The target is bacterial inosine-5'-monophosphate dehydrogenase.

Target sequence: MKQRVPVSQIMSKELITLNPKQSLYEAEKLFKKNNIRHIPVVENLKLLGMLSYSDLLKISYADVDDSDEAEDTSVSTVMYDMFSIPQIMTKAPLTVNTETTIKEVVEILAQQSFHSIPVVDHDEIKGIVTTTDILNYLLEQY

Starting nanobody, numbered sequentially along the chain: DVQLQASGGGSVQAGGSLRLSCVASQNISDFFFMGWYRQVPGSQRERVALILNDNPAYAGSVEGRFTISRDNAKNSIYLQMNNLKPEDSAVYYCRAFVSGPYWGQGTQVTVSS

Predicted complex (target, then binder):
């Protein structure tokens, strides 16, 4: 019988995270530097939420007038001074635990438009599992 | 399409108060943000106040004097404007962002010295 493999065997344990006291400017730098779309917001190993790059893009529209004079290349970050990470993050992101199987994670990813899922035990973040982690696992099986 | 209907403008003496209302045509609990902007003729619209879910933010020129609030049951946001100054005179516009931005019609606020 096949052994069911827990996600903890393939998840990324070296996390890129944000602290809730960090600025949205620091968040944008992490998104761009690492070419990622979602970052867990963590304090003392506790997952507080998930910040997406699309959330930053959406709030930038609050500063941009949609007048006929709109500049086509400029994105204003003035709004980053007005909000904090906890105010804009998703506070109840979907998570799995370290005993969740790779099959169960694949089923979640296949049904949703997600590309990564935080792995949490006892309210503490343990890692993140990505579609890339899944693909690397499958390659190792051959 | 989202329709936004702003109201509550008028004329008031300096130091006075007004309350603006904006009613949306659909459930605002799904909106990413709503807010108030204002425009003086010959100038660009400027941001006055925003509410993202339940988190308000204000322009520095109005902080402490204006309060934005939302009432999901009435599909409305409000702007309570206290201690009004002549420089607050403008057309005030309601704005919402859902999957894209939407504007309401403006309501005139005139503050006399």
């Amino acid at each position: 019988m096949k052994q069911r493999v827990p996600v903890s065997q393939i998840m990324s344990k070296e996390l890129i995270t944000l602290n809730p006291k960090q600025s949205l400017y620091e968040a944008e730098k992490l998104f761009k530097k690492n070419n990622i779309r979602h970052i867990p917001v963590v304090e003392n190993l506790k997952l507080l939420g998930m910040l997406s790059y699309s959330d930053l893009l959406k709030i930038s529209y609050a500063d941009v007038d949609d007048s006929d004079e709109a500049e086509d290349t400029s994105v204003s970050t003035v709004m980053y001074d007005m909000f904090s990470i906890p105010q804009i993050m998703t506070k109840a992101p979907l998570t799995v635990n370290t005993e969740t199987t790779i099959k169960e994670v694949v089923e979640i990813l296949a049904q949703q438009s997600f590309h990564s899922i935080p792995v949490v035990d006892h309210d503490e973040i343990k890692g993140i599992v990505t579609t890339t982690d899944i693909l690397n696992y499958l390659l190792e099986q051959y | 399409d989202v329709q936004l209907q702003a109201s509550g403008g008028g004329s008031v003496q300096a130091g006075g108060s007004l309350r603006l209302s904006c009613v949306a045509s659909q459930n605002i609990s799904d909106f990413f943000f709503m807010g108030w902007y204002r425009q003086v003729p010959g100038s660009q619209r400027e941001r006055v106040a925003l509410i993202l879910n339940d988190n308000p933010a204000y322009a520095g020129s109005v902080e402490g004097r204006f309060t934005i609030s939302r009432d999901n049951a009435k599909n409305s946001i409000y702007l309570q404007m206290n201690n009004l100054k002549p420089e607050d005179s403008a057309v005030y516009y309601c704005r919402a962002f859902v999957s894209g931005p939407y504007w309401g019609q403006g309501t005139q606020v005139t503050v006399s010295s």

All structures and changes in binding described here are computational predictions, and none has been checked by experiment.

What happens with L to F at position 52 of the binder, where a CDR2 leucine rests against the target's F83 and I88?

Result: The edit is expected to reduce affinity, so the starting design stays. The mutant cannot be placed reliably on the target, but a rigid ring may be too bulky for this hydrophobic spot.

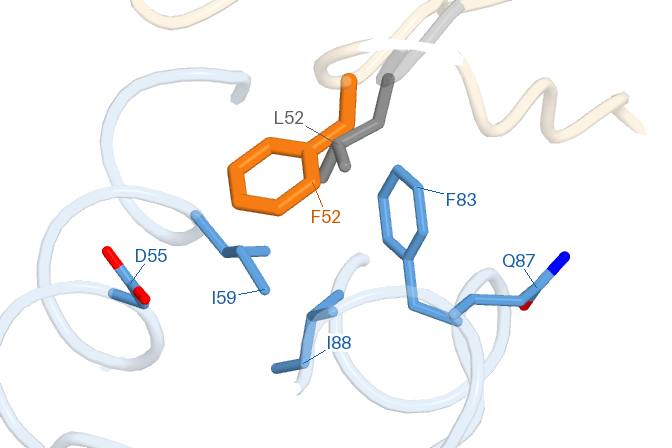
L to F at position 52, with the old side chain gray, the new one orange, and target residues, including F83 and I88, blue. Here and below, any dashes link polar atoms that lie close in one sampled model; only those that persist from model to model count as bonds in the text.

What about L to W at position 50, A to L at position 57 and F to I at position 97 together? Binder L50 touches target A62 and F83, A57 touches target M82 and F83, and F97, in CDR3, meets target K58 and Y61.

Result: Affinity is expected to fall sharply, and the edits are dropped. No dependable complex emerges. Crowding around target F83 is plausible, though no single edit can be blamed.

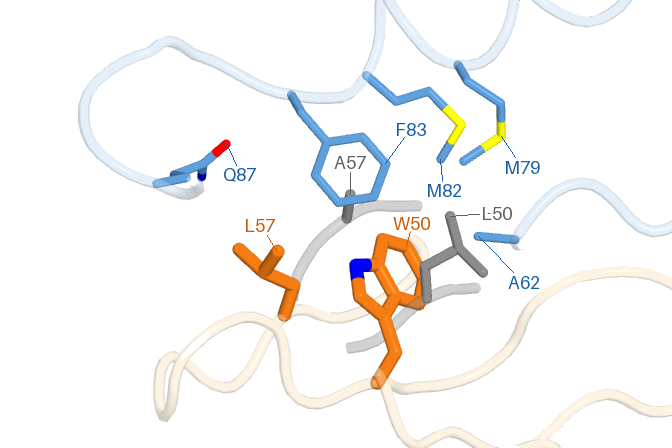
L to W at position 50 and A to L at position 57, near target A62, M82 and F83.

How does the binder respond to F to Y at position 33, R to Y at position 95 and F to Y at position 97? All three sites meet target Y61: binder R95 hydrogen-bonds to its backbone, while F33 and F97 lie against it and also touch target A62 and K58, respectively.

Result: This mutant is expected to reduce affinity greatly and is set aside. Its placement is uncertain, but three tyrosines may fit poorly around the same target residue.

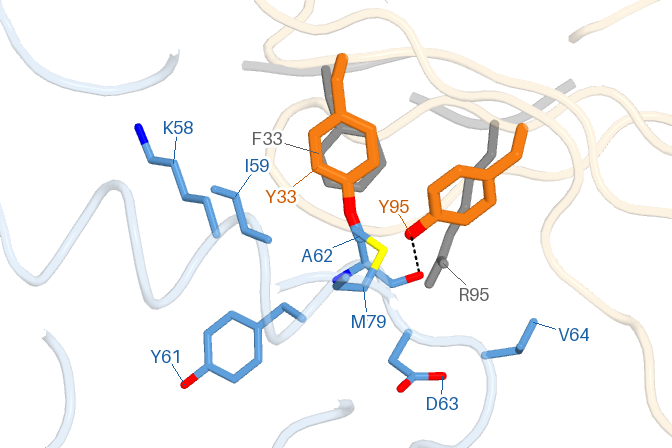
F to Y at position 33 and R to Y at position 95, around target Y61, A62 and D63.

What follows from N to A at position 55? This CDR2 asparagine touches target Q87 and hydrogen-bonds to its backbone.

Result: Affinity is expected to stay about the same, and asparagine is retained. Alanine still touches Q87 without the hydrogen bond, which suggests that the bond adds little.

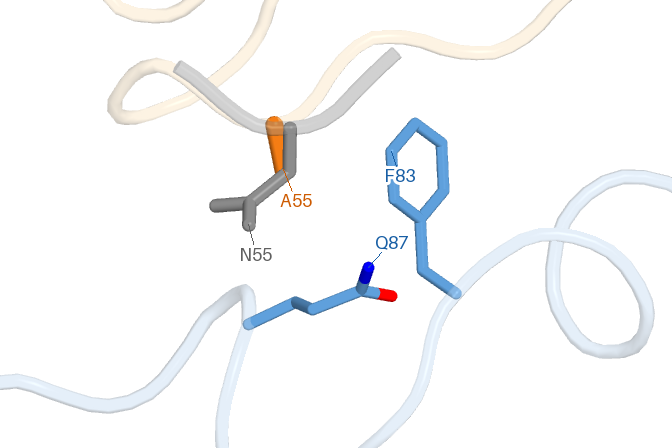
N to A at position 55, beside target F83 and Q87.

Suppose the side chain facing target F83 and I88 shrinks, with L to A at position 52. Which way does binding move?

Result: The edit is expected to reduce affinity and is not kept. There is no trustworthy structure to inspect, but a lone methyl group probably leaves the hydrophobic patch underfilled.

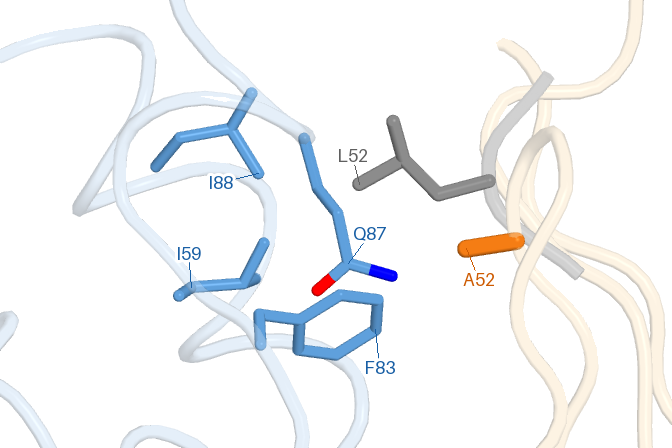
L to A at position 52, facing target I59, F83 and I88.

And L to M at position 52, which swaps the leucine on target F83 and I88 for a flexible chain of similar volume?

Result: Methionine is also expected to reduce affinity, so leucine remains. The contacts are unresolved, but the outcome hints that shape or flexibility matters as well as size.

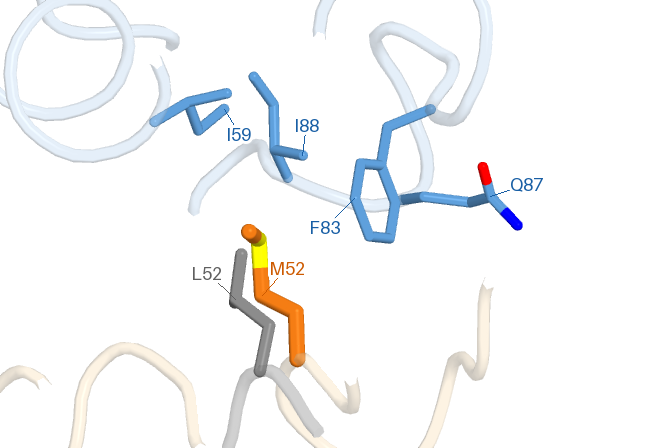
L to M at position 52, near target I59, F83 and I88.

In CDR1, binder F32 lies against target K58 and I59. What does F to I at position 32 do?

Result: It is expected to reduce affinity, and phenylalanine stays. The mutant has no reliable bound arrangement. A broad ring may cover the lysine's carbon chain and the neighbouring isoleucine better than a small branched group can.

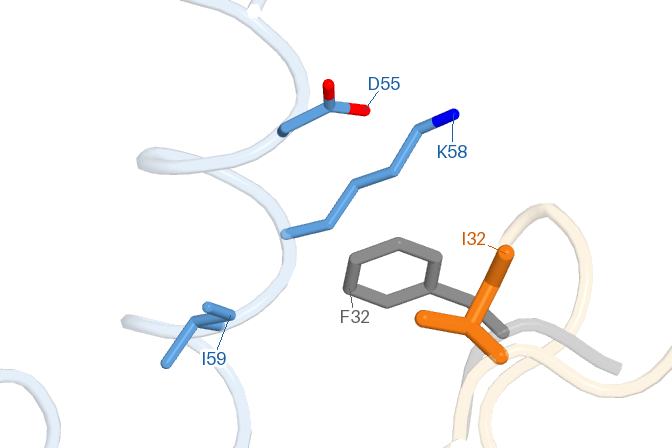
F to I at position 32, beside target D55, K58 and I59.

How does L to V at position 52 fare, replacing the leucine on target F83 and I88 with a side chain one carbon smaller?

Result: Valine is expected to enhance affinity, and this mutant becomes the best design so far. V52 keeps those partners and adds target I59. Elsewhere, binder N53 gains a hydrogen bond to the backbone of target I88, and binder P101 meets target Y61. Valine branches close to the backbone, so it may fill space that alanine leaves empty while letting the loop sit closer than leucine, methionine or phenylalanine allow.

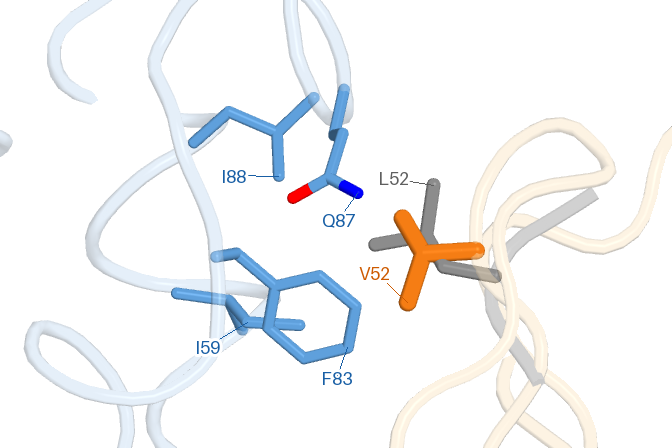
L to V at position 52, among target I59, F83 and I88.

With V52 in place, what comes of F to M at position 33, Y to D at position 58 and R to S at position 95? Binder F33 touches target Y61 and A62, binder Y58 only grazes target M82, and binder R95 hydrogen-bonds to the backbone of target Y61 and D63.

Result: The combination is expected to reduce affinity and is discarded. M33 touches target I59 and A62, D58 remains marginal, and S95 has no lasting partner. The contacts of binder V52 with target I59 and binder P101 with target Y61 also vanish. Losing arginine's hydrogen bonds may contribute, but the edits are not separated here.

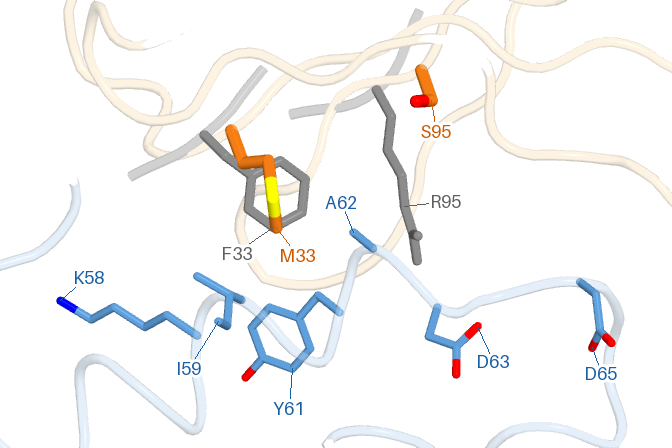
F to M at position 33 and R to S at position 95, near target I59, Y61, A62 and D63.

What is the effect of L to Y at position 50, where the binder's leucine sits against target A62 and F83?

Result: A large reduction in affinity is expected, so L50 stays. The complex cannot be modelled with confidence. Tyrosine may be too large here, as tryptophan may have been earlier.

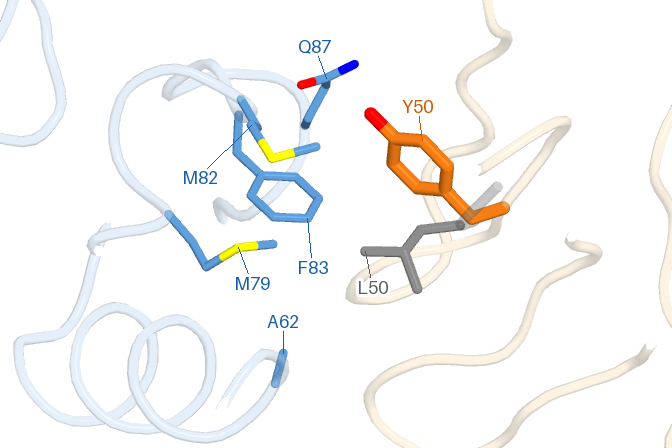
L to Y at position 50, near target A62, M79, M82 and F83.

Consider N to R at position 53, P to I at position 56 and F to Y at position 97. Binder N53 hydrogen-bonds to the backbone of target I88, P56 has no stable contact, and F97 rests on target K58 and Y61. What is their joint effect?

Result: They are expected to enhance affinity, and all three join the best design so far. R53 forms a salt bridge with target D55, lies against target I88, and hydrogen-bonds to target T90 and the backbone of I88 and M89. I56 still has no steady partner, and Y97 keeps phenylalanine's contacts. Arginine's reach and positive charge offer a plausible explanation, although the gain can only be assigned to the group.

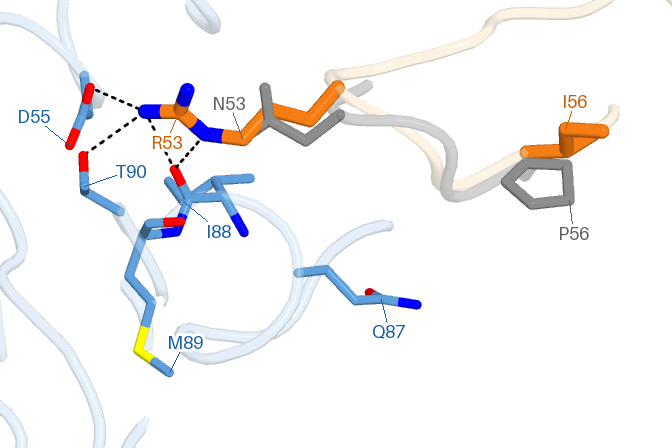
N to R at position 53 and P to I at position 56, with target D55, I88, M89 and T90.

Where do F to I at position 33, N to F at position 55 and P to R at position 101 lead? Binder F33 touches target Y61 and A62, N55 touches and hydrogen-bonds to target Q87, and P101 leans on target Y61.

Result: The mutant is expected to reduce affinity substantially and is not carried forward. I33 shifts to target K58 and I59, and F55 touches target F83 and Q87. R101 contacts target V64, bonds to its backbone and forms a salt bridge with target D66. Binder R45 also pairs with target D65, while binder R95 and V98 gain hydrogen bonds to target A62 and K58, respectively. These additions do not explain the decline. Lost packing on target Y61 may outweigh them.

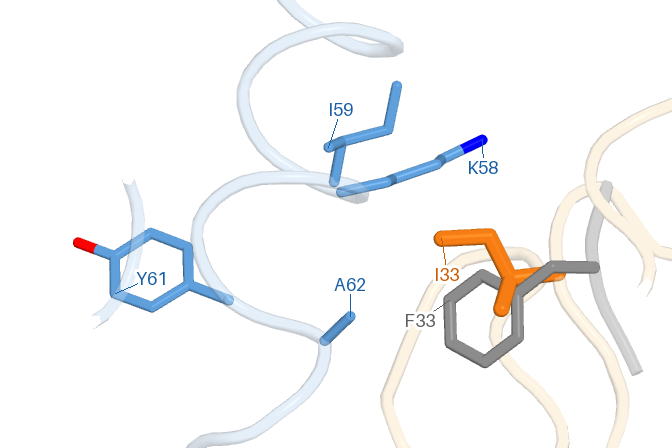
F to I at position 33, beside target K58, I59, Y61 and A62.

What should we expect from F to V at position 33, V to F at position 52 and Y to Q at position 97? Binder F33 covers target Y61 and A62, V52 meets target I59 and F83, and Y97 meets target K58 and Y61.

Result: Expected affinity drops steeply, and none of the edits is kept. No convincing bound structure is found. Removing rings around target Y61 could contribute, as could F52, which was unfavorable alone in the starting design.

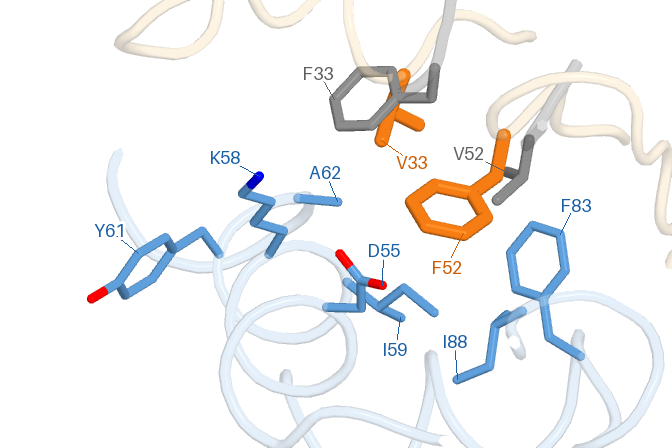
V to F at position 52 and F to V at position 33, near target I59, Y61, A62 and F83.

In the best design so far, binder A57 touches target F83. What happens with A to W at position 57?

Result: Tryptophan is expected to enhance affinity, and the edit is carried forward. W57 lies against target M82 as well as F83. Its broad ring probably buries hydrophobic surface that alanine leaves exposed.

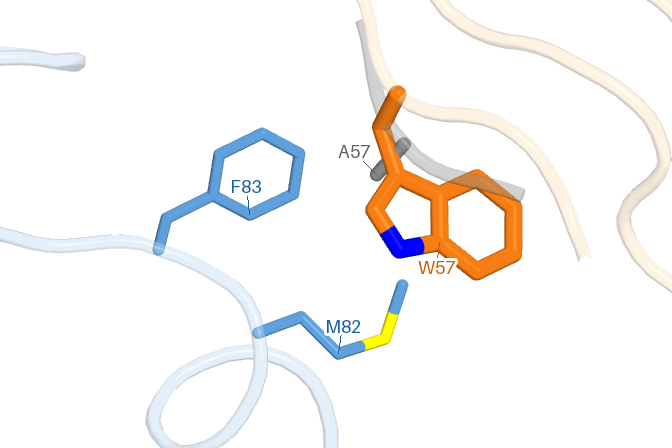
A to W at position 57, against target M82 and F83.

Binder L50 also touches target F83. How does L to F at position 50 turn out?

Result: This edit is expected to reduce affinity strongly, so leucine is kept. F50 contacts target M79 and M82 instead of F83, while binder R47 loses target M79 and binder V52 loses target I59. Along with the tyrosine and tryptophan mutants, this suggests that a ring here disturbs its neighbours' fit.

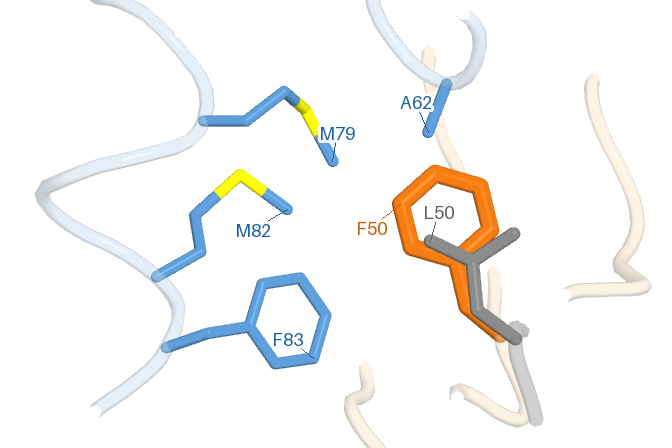
L to F at position 50, among target A62, M79, M82 and F83.

What about R to V at position 95, where the CDR3 arginine hydrogen-bonds to the backbone of target Y61 and D63?

Result: Valine is expected to reduce affinity by a wide margin, and R95 remains. The mutant's contacts are uncertain, but valine's side chain cannot donate hydrogen bonds. The mutants containing serine or tyrosine here are also consistent with a need for arginine's long, charged donor group.

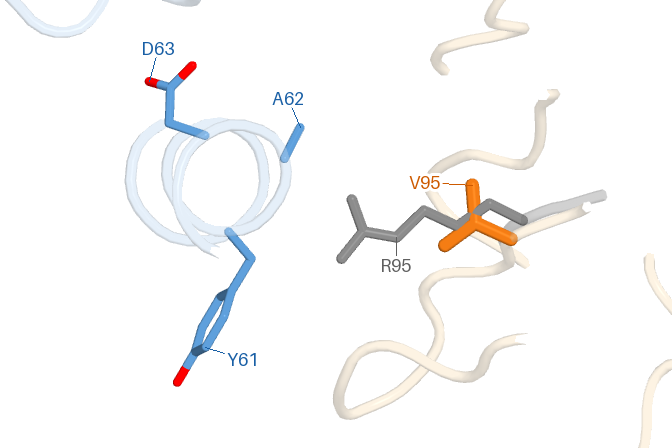
R to V at position 95, near target Y61, A62 and D63.

What does F to Y at position 33 do on its own, adding a hydroxyl to the ring that touches target Y61 and A62?

Result: Affinity is expected to be much reduced, and the edit is dropped. Y33 keeps that packing and adds hydrogen bonds to the backbone of the same residues, so the contacts do not account for the loss. One possibility is that stripping water from the hydroxyl costs more than the bonds return.

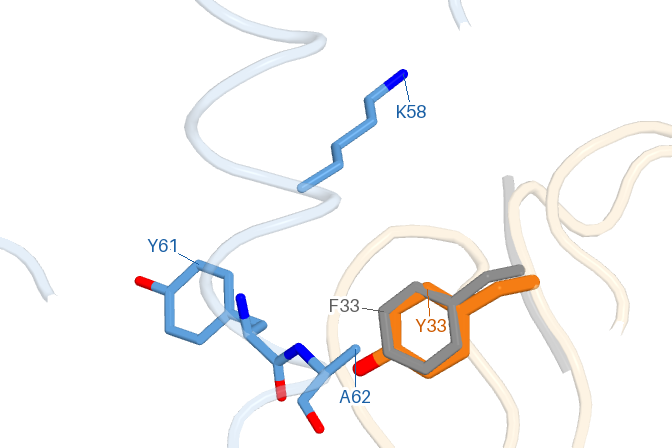
F to Y at position 33, beside target K58, Y61 and A62.

Binder F32 now lies across target D55, K58 and I59. How does F to Q at position 32 affect binding?

Result: Glutamine is expected to reduce affinity severely, so F32 stays. The mutant cannot be positioned with confidence. Since hydrophobic isoleucine also lost ground here, the flat ring itself probably matters.

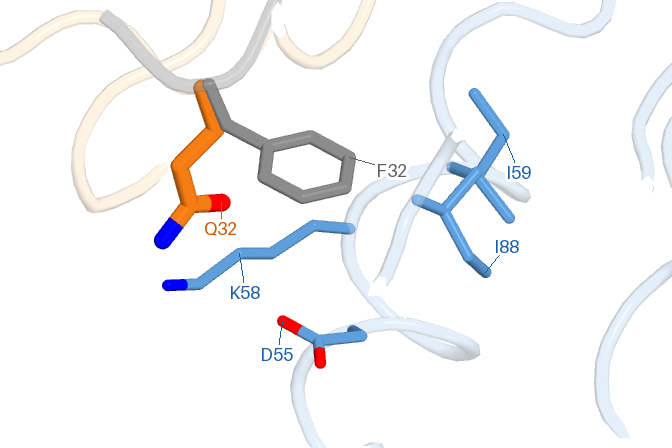
F to Q at position 32, with the mutant overlaid on the earlier design's pose, near target D55, K58 and I59.

The best design overall is the mutant that introduced W57. It carries L to V at position 52, N to R at position 53, P to I at position 56, A to W at position 57 and F to Y at position 97. Together these are expected to enhance affinity greatly over the start, though confidence in the modelled interface is only moderate.

Final sequence: DVQLQASGGGSVQAGGSLRLSCVASQNISDFFFMGWYRQVPGSQRERVALIVRDNIWYAGSVEGRFTISRDNAKNSIYLQMNNLKPEDSAVYYCRAYVSGPYWGQGTQVTVSS

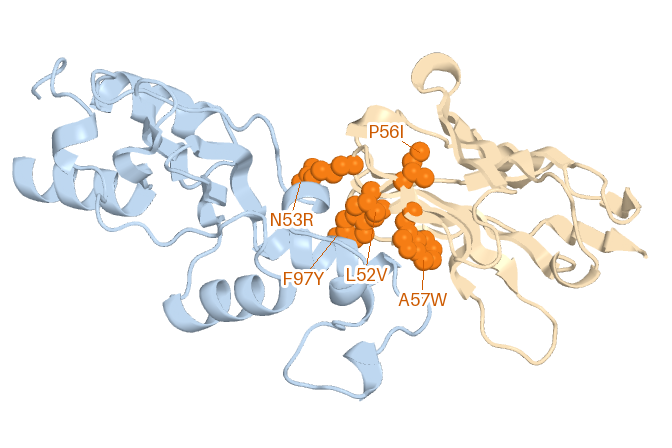
The whole final complex, with the target pale blue, the binder pale orange and the side chains that differ from the start as orange spheres.

What, then, does this target want from a binder? The predictions favor closely fitted hydrophobic side chains around target I59, M82 and F83: leucine at binder position 50, compact valine at 52 and broad tryptophan at 57. Along the target helix carrying K58 and Y61, they favor phenylalanine at binder positions 32 and 33, and probably an aromatic ring at 97, with P101 alongside.

Among polar contacts, they favor arginine at binder position 95 to reach the target backbone. Arginine at 53 suits target D55 and the nearby backbone, although its benefit was never separated from those of I56 and Y97. Binder framework residues Y37 and R47 bond to target A62 and D63, respectively, but were not varied, while the hydrogen bond from binder N55 appears dispensable.

The predictions argue against rings at binder positions 50 and 52, against removing the ring at 32, and against adding a hydroxyl at 33. They also caution against trading away packing on target Y61 for extra salt bridges and hydrogen bonds.